# Designing an antibody Fv against bacterial cytidine deaminase

The target, a bacterial cytidine deaminase: MDYKDLVKSANDIKQNAYAPYSNFHVGAALIATSGKVYTGVNVENSSYGATICAERTAILKAISEGERSIKALAIASDSNDFTLPCGICRQVILEFADEDLVILCSNNKGEYKVYSLNDLLPNAFIFKK

The starting heavy (HC) and light (LC) chains, each numbered sequentially: VH: QVQLQQSGPELVRPGVSVKISCKGSGHTFTDYTMHWVRQSHVKSLEWIGVINPELGFANYNQRFKGKATMTVDKSSSTAYLELARLTSEDSAIYYCSRKKLFTDIGLDYWGQGTTLTVSS VL: DIMLTQSPLSLPVSLGDQASISCRSSQGFFPPARSNNLEWYLQKPGQSPKLLIYKVSDRFSGVPDRFSGSGSGTDFILKISRVEAEDLGVYYCFQSFQRPRTFGGGTKLEIK

A model of the two together, with the target as the first chain:
């Protein structure tokens, strides 16, 4: 598996972001358990609660195609700094995270840092019945 | 034939560090994550952590953060476990074991174990 | 941390007996991506552990069909339909529902 290719995919797709309000473009690319790659971009809305982040877009696309588990996720943006998922997206990632999941947080130069979900969401919320 | 060959037994005094090796052969080293597990009489089997050999990315059981450091050398197909500031409570058999990336299969091959004895 | 409690701690058998080993998790109801991440290992005397079962019920390559795993939620069972001499040793369950990954305390399968 070439993780650099996944990061490149995330960075390349960000140009498709719908970001007229912030002018800030985020791309995401994930590998599902099937080995298929899914991409996503941020899709902004003038209504503050309706904006969807890039990683959530990629995950929802994968799930709608029948996937149930993700093994790797890359996030890239216009930022010079490494782009980490927000708290809500970390929880969404947790729902579908494979045990081998690595999260590759990139900057605008294709450099990246690697995280486990536990690094980003220690003591995660678990719904108990 | 798959092998995970670990370095030999270690007898050390408290307070020093030790570095255990685990050399893989008979398979593509970077297709597998490397896990480290210790076995003692008191705690039985304990998972120490996992390292992704392609990324050099390690994730630790919190109980071993600051105690254990995992590294890999892809060119020699070797994983390493370094244990710091040893006490008698660190005396155990230390195993490396592999897990195939992007599969649901578990720890499908284990090294022979490295016995660590920390004497006062 | 998730505690896995195995019972019995020791299971004396005669060759050809059925054997049943329980593993109970202190937490359950994980998302589907991880809810089945329960494995069984056999450690024979003087050897390293060997993988028997993964994903609760899937036999690893080369494992005889007399071994079967089942369970869900917090309760998991390994069954051996006809114990053979090569099956003797200590059985461990192992979870990766949630990190850190943890082992059960072990069940020793031994001759009466």
């Amino acid at each position: 598996m070439d993780y650099k290719d996944l990061v490149k995919s995330a960075n390349d797709i960000k140009q498709n972001a719908y970001a007229p309000y912030s002018n800030f473009h985020v791309g995401a690319a994930l590998i599902a358990t099937s080995g298929k790659v899914y991409t996503g971009v941020n899709v902004e809305n003038s209504s503050y609660g309706a904006t969807i982040c890039a990683e959530r877009t990629a995950i929802l696309k994968a799930i709608s195609e029948g996937e149930r588990s993700i093994k790797a996720l890359a996030i890239a943006s216009d930022s010079n700094d490494f782009t980490l998922p927000c708290g809500i997206c970390r929880q969404v990632i947790l729902e579908f995270a494979d045990e081998d999941l690595v999260i590759l947080c990139s900057n605008n130069k294709g450099e990246y840092k690697v995280y486990s979900l536990n690094d980003l969401l220690p003591n995660a919320f678990i719904f108990k019945k | 034939q798959v092998q995970l060959q670990q370095s030999g037994p270690e007898l050390v005094r408290p307070g020093v560090s030790v570095k255990i090796s685990c050399k893989g052969s008979g398979h593509t080293f970077t297709d597998y994550t490397m896990h480290w597990v210790r076995q003692s009489h008191v705690k039985s089997l304990e998972w120490i952590g996992v390292i992704n050999p392609e990324l050099g990315f390690a994730n630790y059981n919190q109980r071993f953060k600051g105690k254990a450091t995992m590294t890999v050398d892809k060119s020699s197909s070797t994983a390493y476990l370094e244990l710091a500031r040893l006490t008698s409570e660190d005396s155990a058999i230390y195993y490396c074991s592999r897990k195939k990336l992007f599969t649901d299969i578990g720890l499908d091959y284990w090294g022979q174990g490295t016995t660590l004895t920390v004497s006062s | 941390d998730i505690m896995l409690t195995q019972s019995p701690l020791s299971l004396p058998v005669s060759l050809g007996d059925q054997a049943s080993i329980s593993c109970r998790s202190s937490q359950g109801f994980f998302p589907p991506a991880r809810s089945n991440n329960l494995e069984w290992y056999l450690q024979k005397p003087g050897q390293s552990p060997k993988l028997l079962i993964y994903k609760v019920s899937d036999r690893f390559s080369g494992v005889p069909d007399r071994f079967s795993g089942s369970g869900s939620g917090t309760d998991f069972i390994l069954k051996i339909s006809r114990v053979e001499a090569e099956d003797l040793g200590v059985y461990y369950c192992f979870q990766s529902f949630q990190r850190p990954r943890t082992f059960g305390g072990g069940t020793k399968l031994e001759i009466k």

All structures and binding effects here were computed; none was measured.

## 1. HC L55R + HC F57S + HC D104E

Adding these replacements was predicted to make binding far weaker than for the starting design, the first baseline. HC L55 and HC F57 had covered target V102 and V114, and the variant had no reliable pose. A charged arginine and a small serine probably suited that hydrophobic patch poorly, while HC E104 kept a negative charge where one had faced target D98.

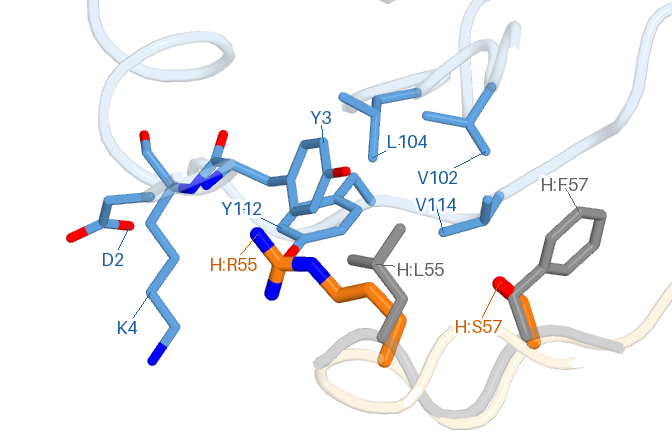
HC L55R + HC F57S overlaid on the earlier pose near target Y3, V102 and V114, with old side chains gray, new ones orange and target residues blue. The close-ups each come from a single predicted structure, whose polar contacts are dashed; the discussion ignores those that don't recur across predictions.

## 2. HC N59V + LC F30H + LC R34D

When evaluated, this variant was predicted to bind far more weakly than the baseline and could not be placed with confidence. HC N59 and LC F30 had only grazed the target, whereas LC R34 had hydrogen-bonded to the backbone of target L94. Exchanging that donor for an acid was the likeliest cause.

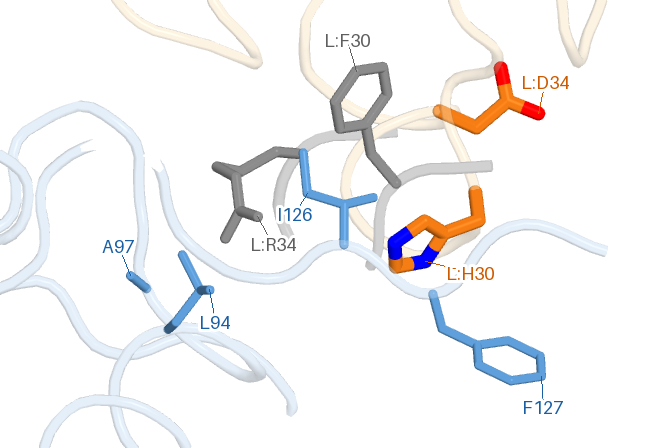
LC R34D + LC F30H on the earlier pose, near target L94, A97 and I126.

## 3. HC K99H + HC F102Y + LC A33S

Predicted binding strength was far below the baseline's. HC K99 had formed a salt bridge with target D100, HC F102 had rested against target M1, Y3 and K71, and LC A33 against target S69 and F96. Histidine, being mostly neutral, may have broken the bridge, but no dependable pose emerged to show it.

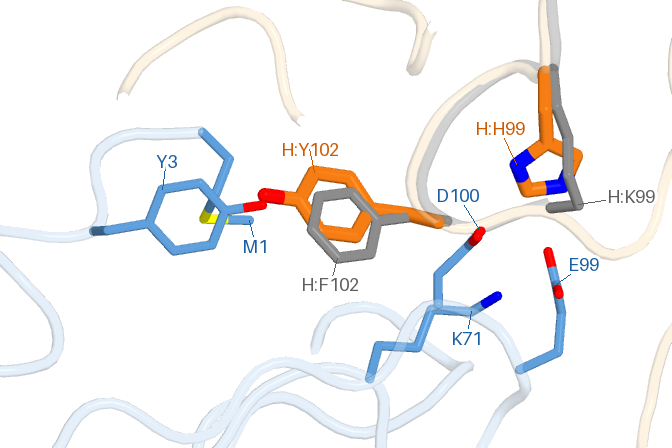
HC F102Y + HC K99H on the earlier pose, near target Y3, K71 and D100.

## 4. HC D104K + LC F97Y

Adding this pair was predicted to tighten binding, and the variant became the baseline. HC D104 had sat close to another acid, target D98. Lysine formed a salt bridge with that residue and also touched target T33, while LC Y97 merely brushed target E99. Turning repulsion into attraction probably mattered most. Elsewhere, LC A33 and LC N37 gained hydrogen bonds, although losses included HC K99's bridge to target D100.

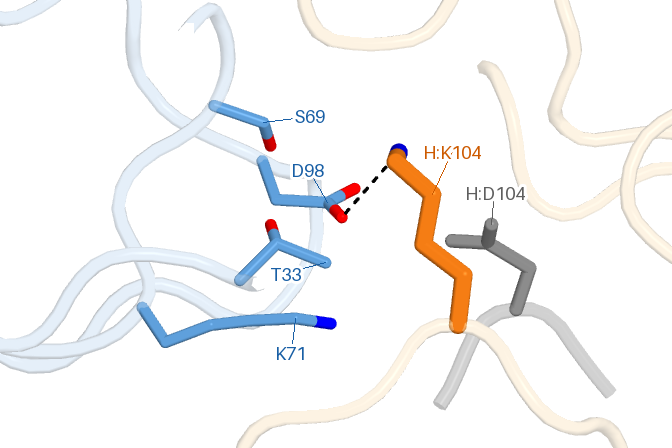
HC D104K with target T33, K71 and D98.

## 5. HC N52Y + LC R99K

On evaluation, this variant bound more strongly in the model and became the new baseline. HC N52 had hydrogen-bonded to target Y3. The larger tyrosine instead bonded to the backbone of target D100 and lay against D100 and V102. LC K99 gave up the arginine's salt bridge to target E99, but HC K99 gained one, and HC N59 bonded to target S116. These gains apparently outweighed the losses.

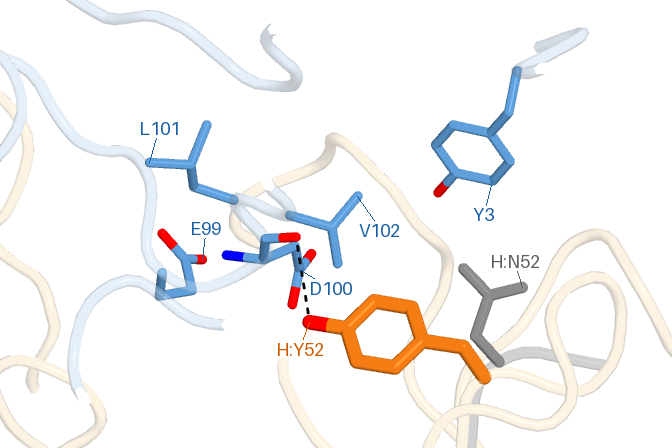
HC N52Y with target Y3, D100 and V102.

## 6. HC T103S + LC N37V

Computed binding strength seemed lower than for the baseline. HC 103 made only glancing contact either way, but valine could not keep LC N37's hydrogen bond to target E99. LC R101 also lost its salt bridge to target D100. Poorer pairing with this acidic loop was the probable cost.

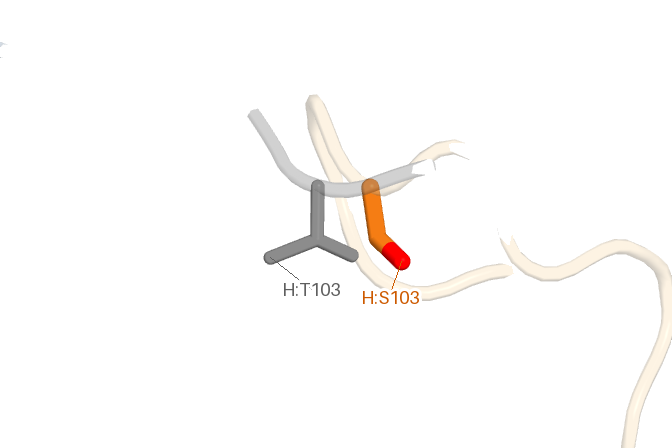
HC T103S, with no target residue near enough to draw.

## 7. HC Y52K + LC R101W

Introducing these replacements was expected to weaken binding greatly, and no trustworthy pose was found. They removed the ring lying on target D100 and V102, along with the arginine that bridged to target D100 and bonded to the E99 backbone. A new lysine apparently could not compensate.

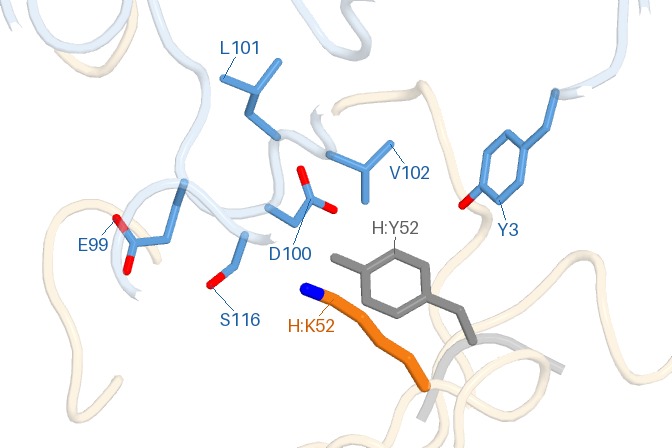
HC Y52K with target Y3, D100 and V102.

## 8. HC K99R + HC F102T

This variant was predicted to bind about as strongly as the baseline and was not kept. Arginine preserved the salt bridges to target E99 and D100, though it approached the positive target K71. Threonine lost most of the phenylalanine's packing. New backbone hydrogen bonds from HC L101 and HC T103 to target K71 may have offset that loss.

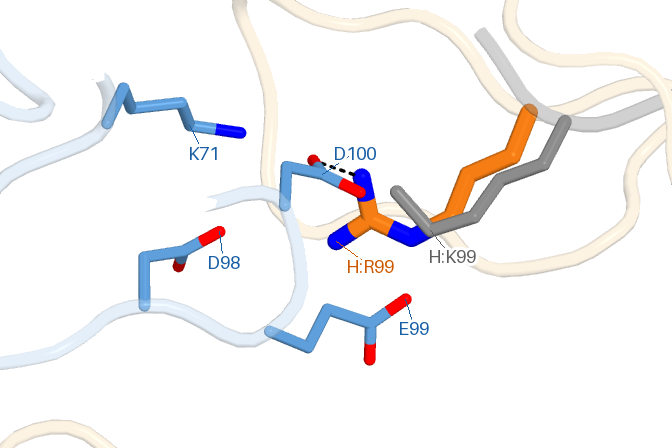
HC K99R with target K71, E99 and D100.

## 9. HC Y52N + LC P31N + LC N37R

Modelled binding strength fell far below the baseline's, with no reliable pose. The variant gave up HC Y52's packing on target D100 and V102 and put a bulky arginine where LC N37 had bonded to target E99. LC P31 had only skimmed target E95, but may have shaped its own loop. Earlier designs had tolerated HC N52, so the LC replacements probably contributed.

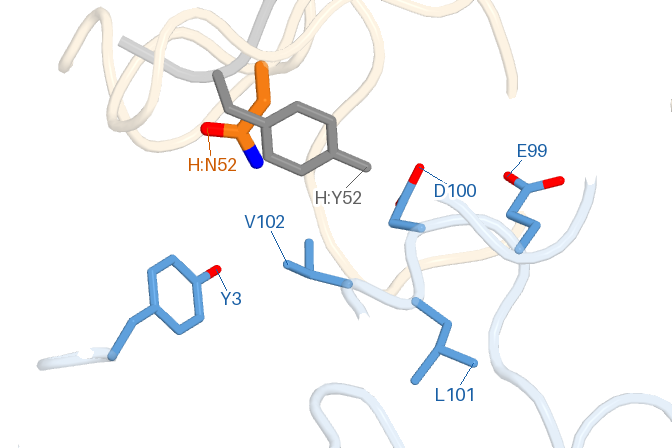
HC Y52N with target Y3, D100 and V102.

## 10. HC F57A + HC N59A + LC R34E

Adding this set was predicted to make binding much weaker, and it left the pose uncertain. The alanines removed the ring covering target V102 and V114 and a hydrogen bond to target S116. Glutamate could not donate LC R34's bonds to the backbone of target L94 and A97, and nearby acids may have repelled it.

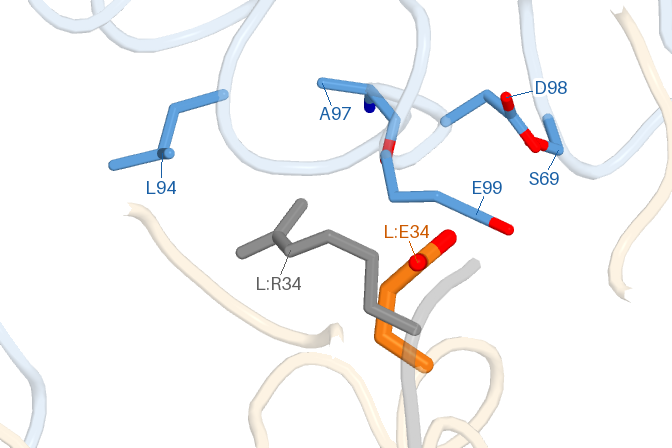
LC R34E on the earlier pose, near target L94, A97 and E99.

## 11. HC F57Y + HC F102W

When evaluated, this variant roughly matched the baseline in predicted binding and was not carried forward. HC Y57 kept the phenylalanine's packing and added hydrogen bonds to target S116 and D119. HC W102 stayed on target Y3 and K71 and reached I31, but left M1 and D100. Both sites seemed to accept another aromatic ring, without net benefit.

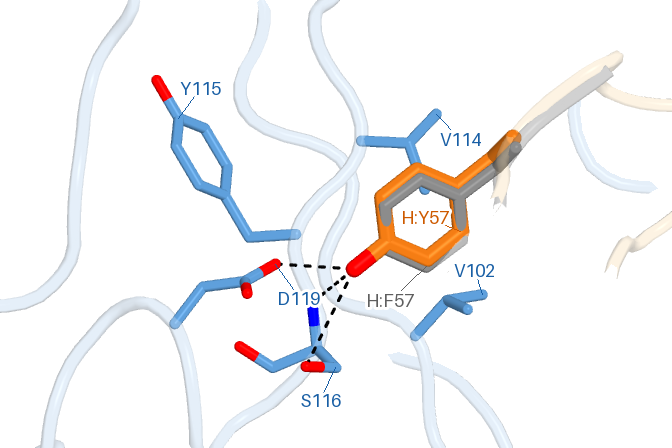
HC F57Y with target V114, S116 and D119.

## 12. HC K104H + LC R34I

Predicted binding strength was lower than the baseline's. Histidine lost the lysine's salt bridges to target D98 and E99, and isoleucine lost the arginine's bonds to the backbone of target L94 and A97. Both sites appeared to prefer long, positive side chains, though their effects were not separated.

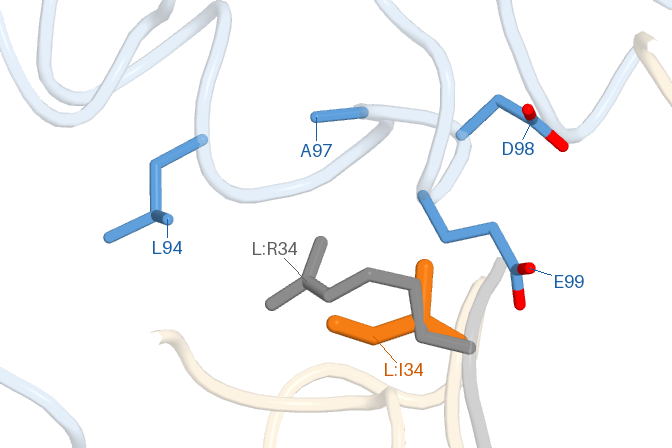
LC R34I with target L94, A97 and D98.

## 13. HC F57Y + HC L101F + LC R34G

Making these replacements was expected to weaken binding, so the baseline stood. HC Y57 again bonded to target S116 and D119, and HC F101 extended the leucine's contact with target D100 to M1 and K71. However, HC F102 lost its hold on target D100, and LC G34 made no lasting contact. Losing the arginine's bonds to the target backbone probably outweighed the gains.

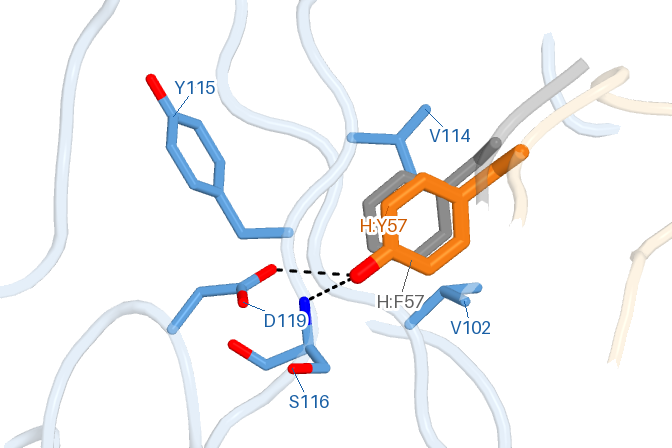
HC F57Y with target V102, S116 and D119.

## 14. HC Y52I + HC L101Y + HC F102K

This variant bound more weakly than the baseline in the model. HC I52 lost the tyrosine's bond to target D100 and scarcely reached V102. Of the phenylalanine's partners, HC K102 kept only target K71, another positive residue. HC Y101 traded contact with target D100 for a hydrogen bond and packing with Y3, apparently too little to compensate.

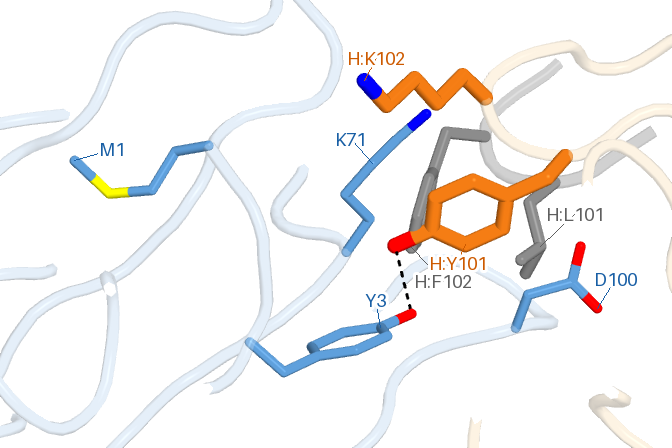
HC F102K + HC L101Y with target Y3, K71 and D100.

## 15. HC T103S + HC I105L + LC S35K

Predicted binding strength was higher than for the baseline, which this variant replaced. The contacts did not readily explain why: HC 103 still only grazed the target, and the other sites had no persistent contact before or after. LC R34 newly leaned on target E99. An indirect loop adjustment, or extra positive charge facing an acidic surface, may have helped.

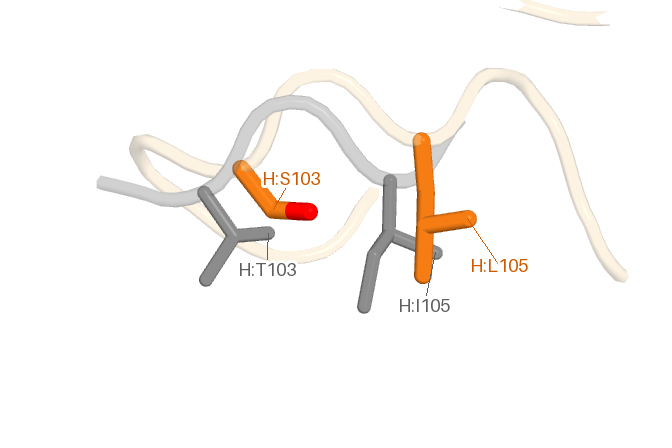
HC T103S + HC I105L, with no target residue near enough to draw.

## 16. HC K104L + LC R34M + LC N37T

Adding these replacements was predicted to weaken binding sharply, and no convincing pose remained. Leucine and methionine could supply neither HC K104's salt bridges to target D98 and E99 nor LC R34's bonds to the target backbone. Threonine may also have been too short to keep LC N37's bond to target E99. Nonpolar bulk seemed a poor substitute for charge here.

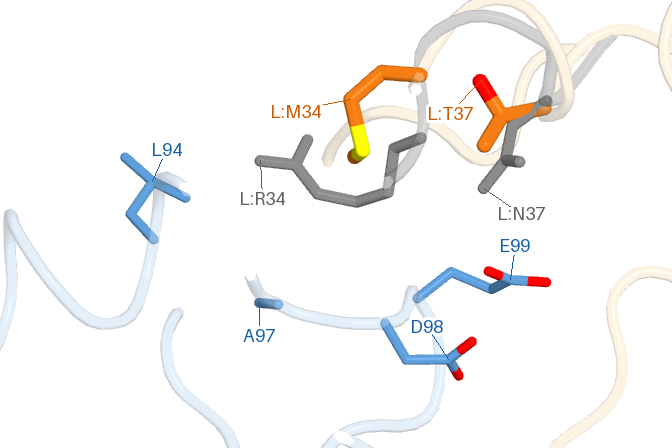
LC R34M + LC N37T on the earlier pose, near target L94, A97 and E99.

## 17. HC F57L + LC R34S + LC N37D

On evaluation, this variant was predicted to bind far more weakly than the baseline and could not be placed reliably. Leucine removed the ring over target V102 and V114, and serine lacked the arginine's reach toward target L94 and A97. Aspartate put an acid where LC N37 had bonded to target E99, plausibly causing repulsion.

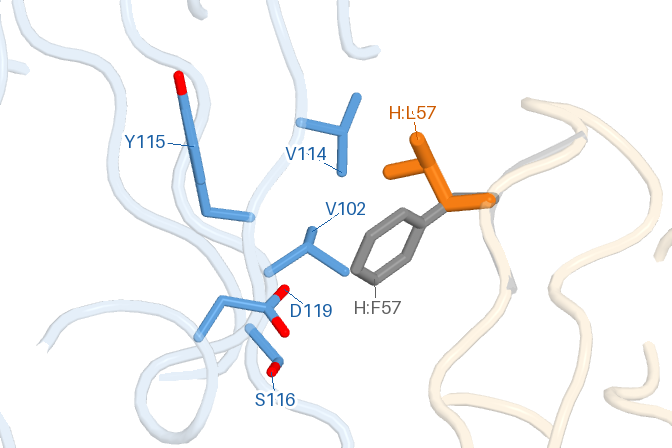
HC F57L on the earlier pose, near target V102, V114 and Y115.

## What the predictions favored

The best design came from variant 15 and was predicted to bind far more strongly than the start, with a confidently modelled interface. It carried HC N52Y + HC T103S + HC D104K + HC I105L + LC S35K + LC F97Y + LC R99K.

Its sequences: VH: QVQLQQSGPELVRPGVSVKISCKGSGHTFTDYTMHWVRQSHVKSLEWIGVIYPELGFANYNQRFKGKATMTVDKSSSTAYLELARLTSEDSAIYYCSRKKLFSKLGLDYWGQGTTLTVSS VL: DIMLTQSPLSLPVSLGDQASISCRSSQGFFPPARKNNLEWYLQKPGQSPKLLIYKVSDRFSGVPDRFSGSGSGTDFILKISRVEAEDLGVYYCFQSYQKPRTFGGGTKLEIK

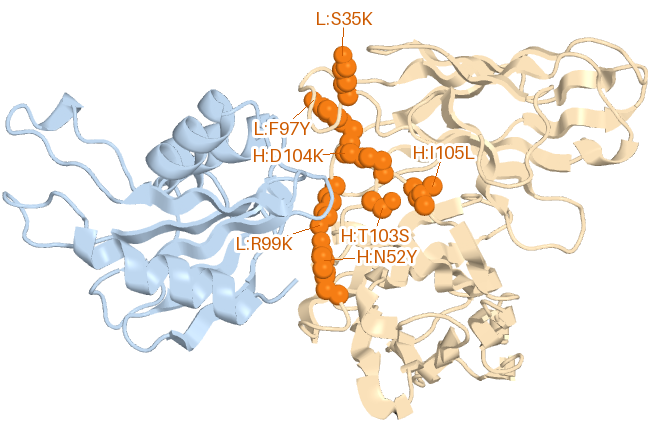
The final complex, with the target pale blue, the binder pale orange and side chains that differ from the start as orange spheres.

The predictions favored positive charges and hydrogen-bond donors around the target's acidic D98, E99 and D100 loop: lysine at HC 104, lysine or arginine at HC 99, arginine at LC 101 and asparagine at LC 37. They also favored arginine at LC 34, bonded to the backbone of target L94 and A97. Every variant that replaced it fared worse, though always alongside other changes.

Next to that loop, the favored side chains offered packing: tyrosine at HC 52 against target D100 and V102, and leucine at HC 55 with an aromatic ring at HC 57 over target V102 and V114. HC F102 also contributed contacts, but its position seemed more tolerant. The predictions argued against placing acids near the acidic loop, exchanging its polar partners for nonpolar ones, or putting small or charged residues over the hydrophobic patch.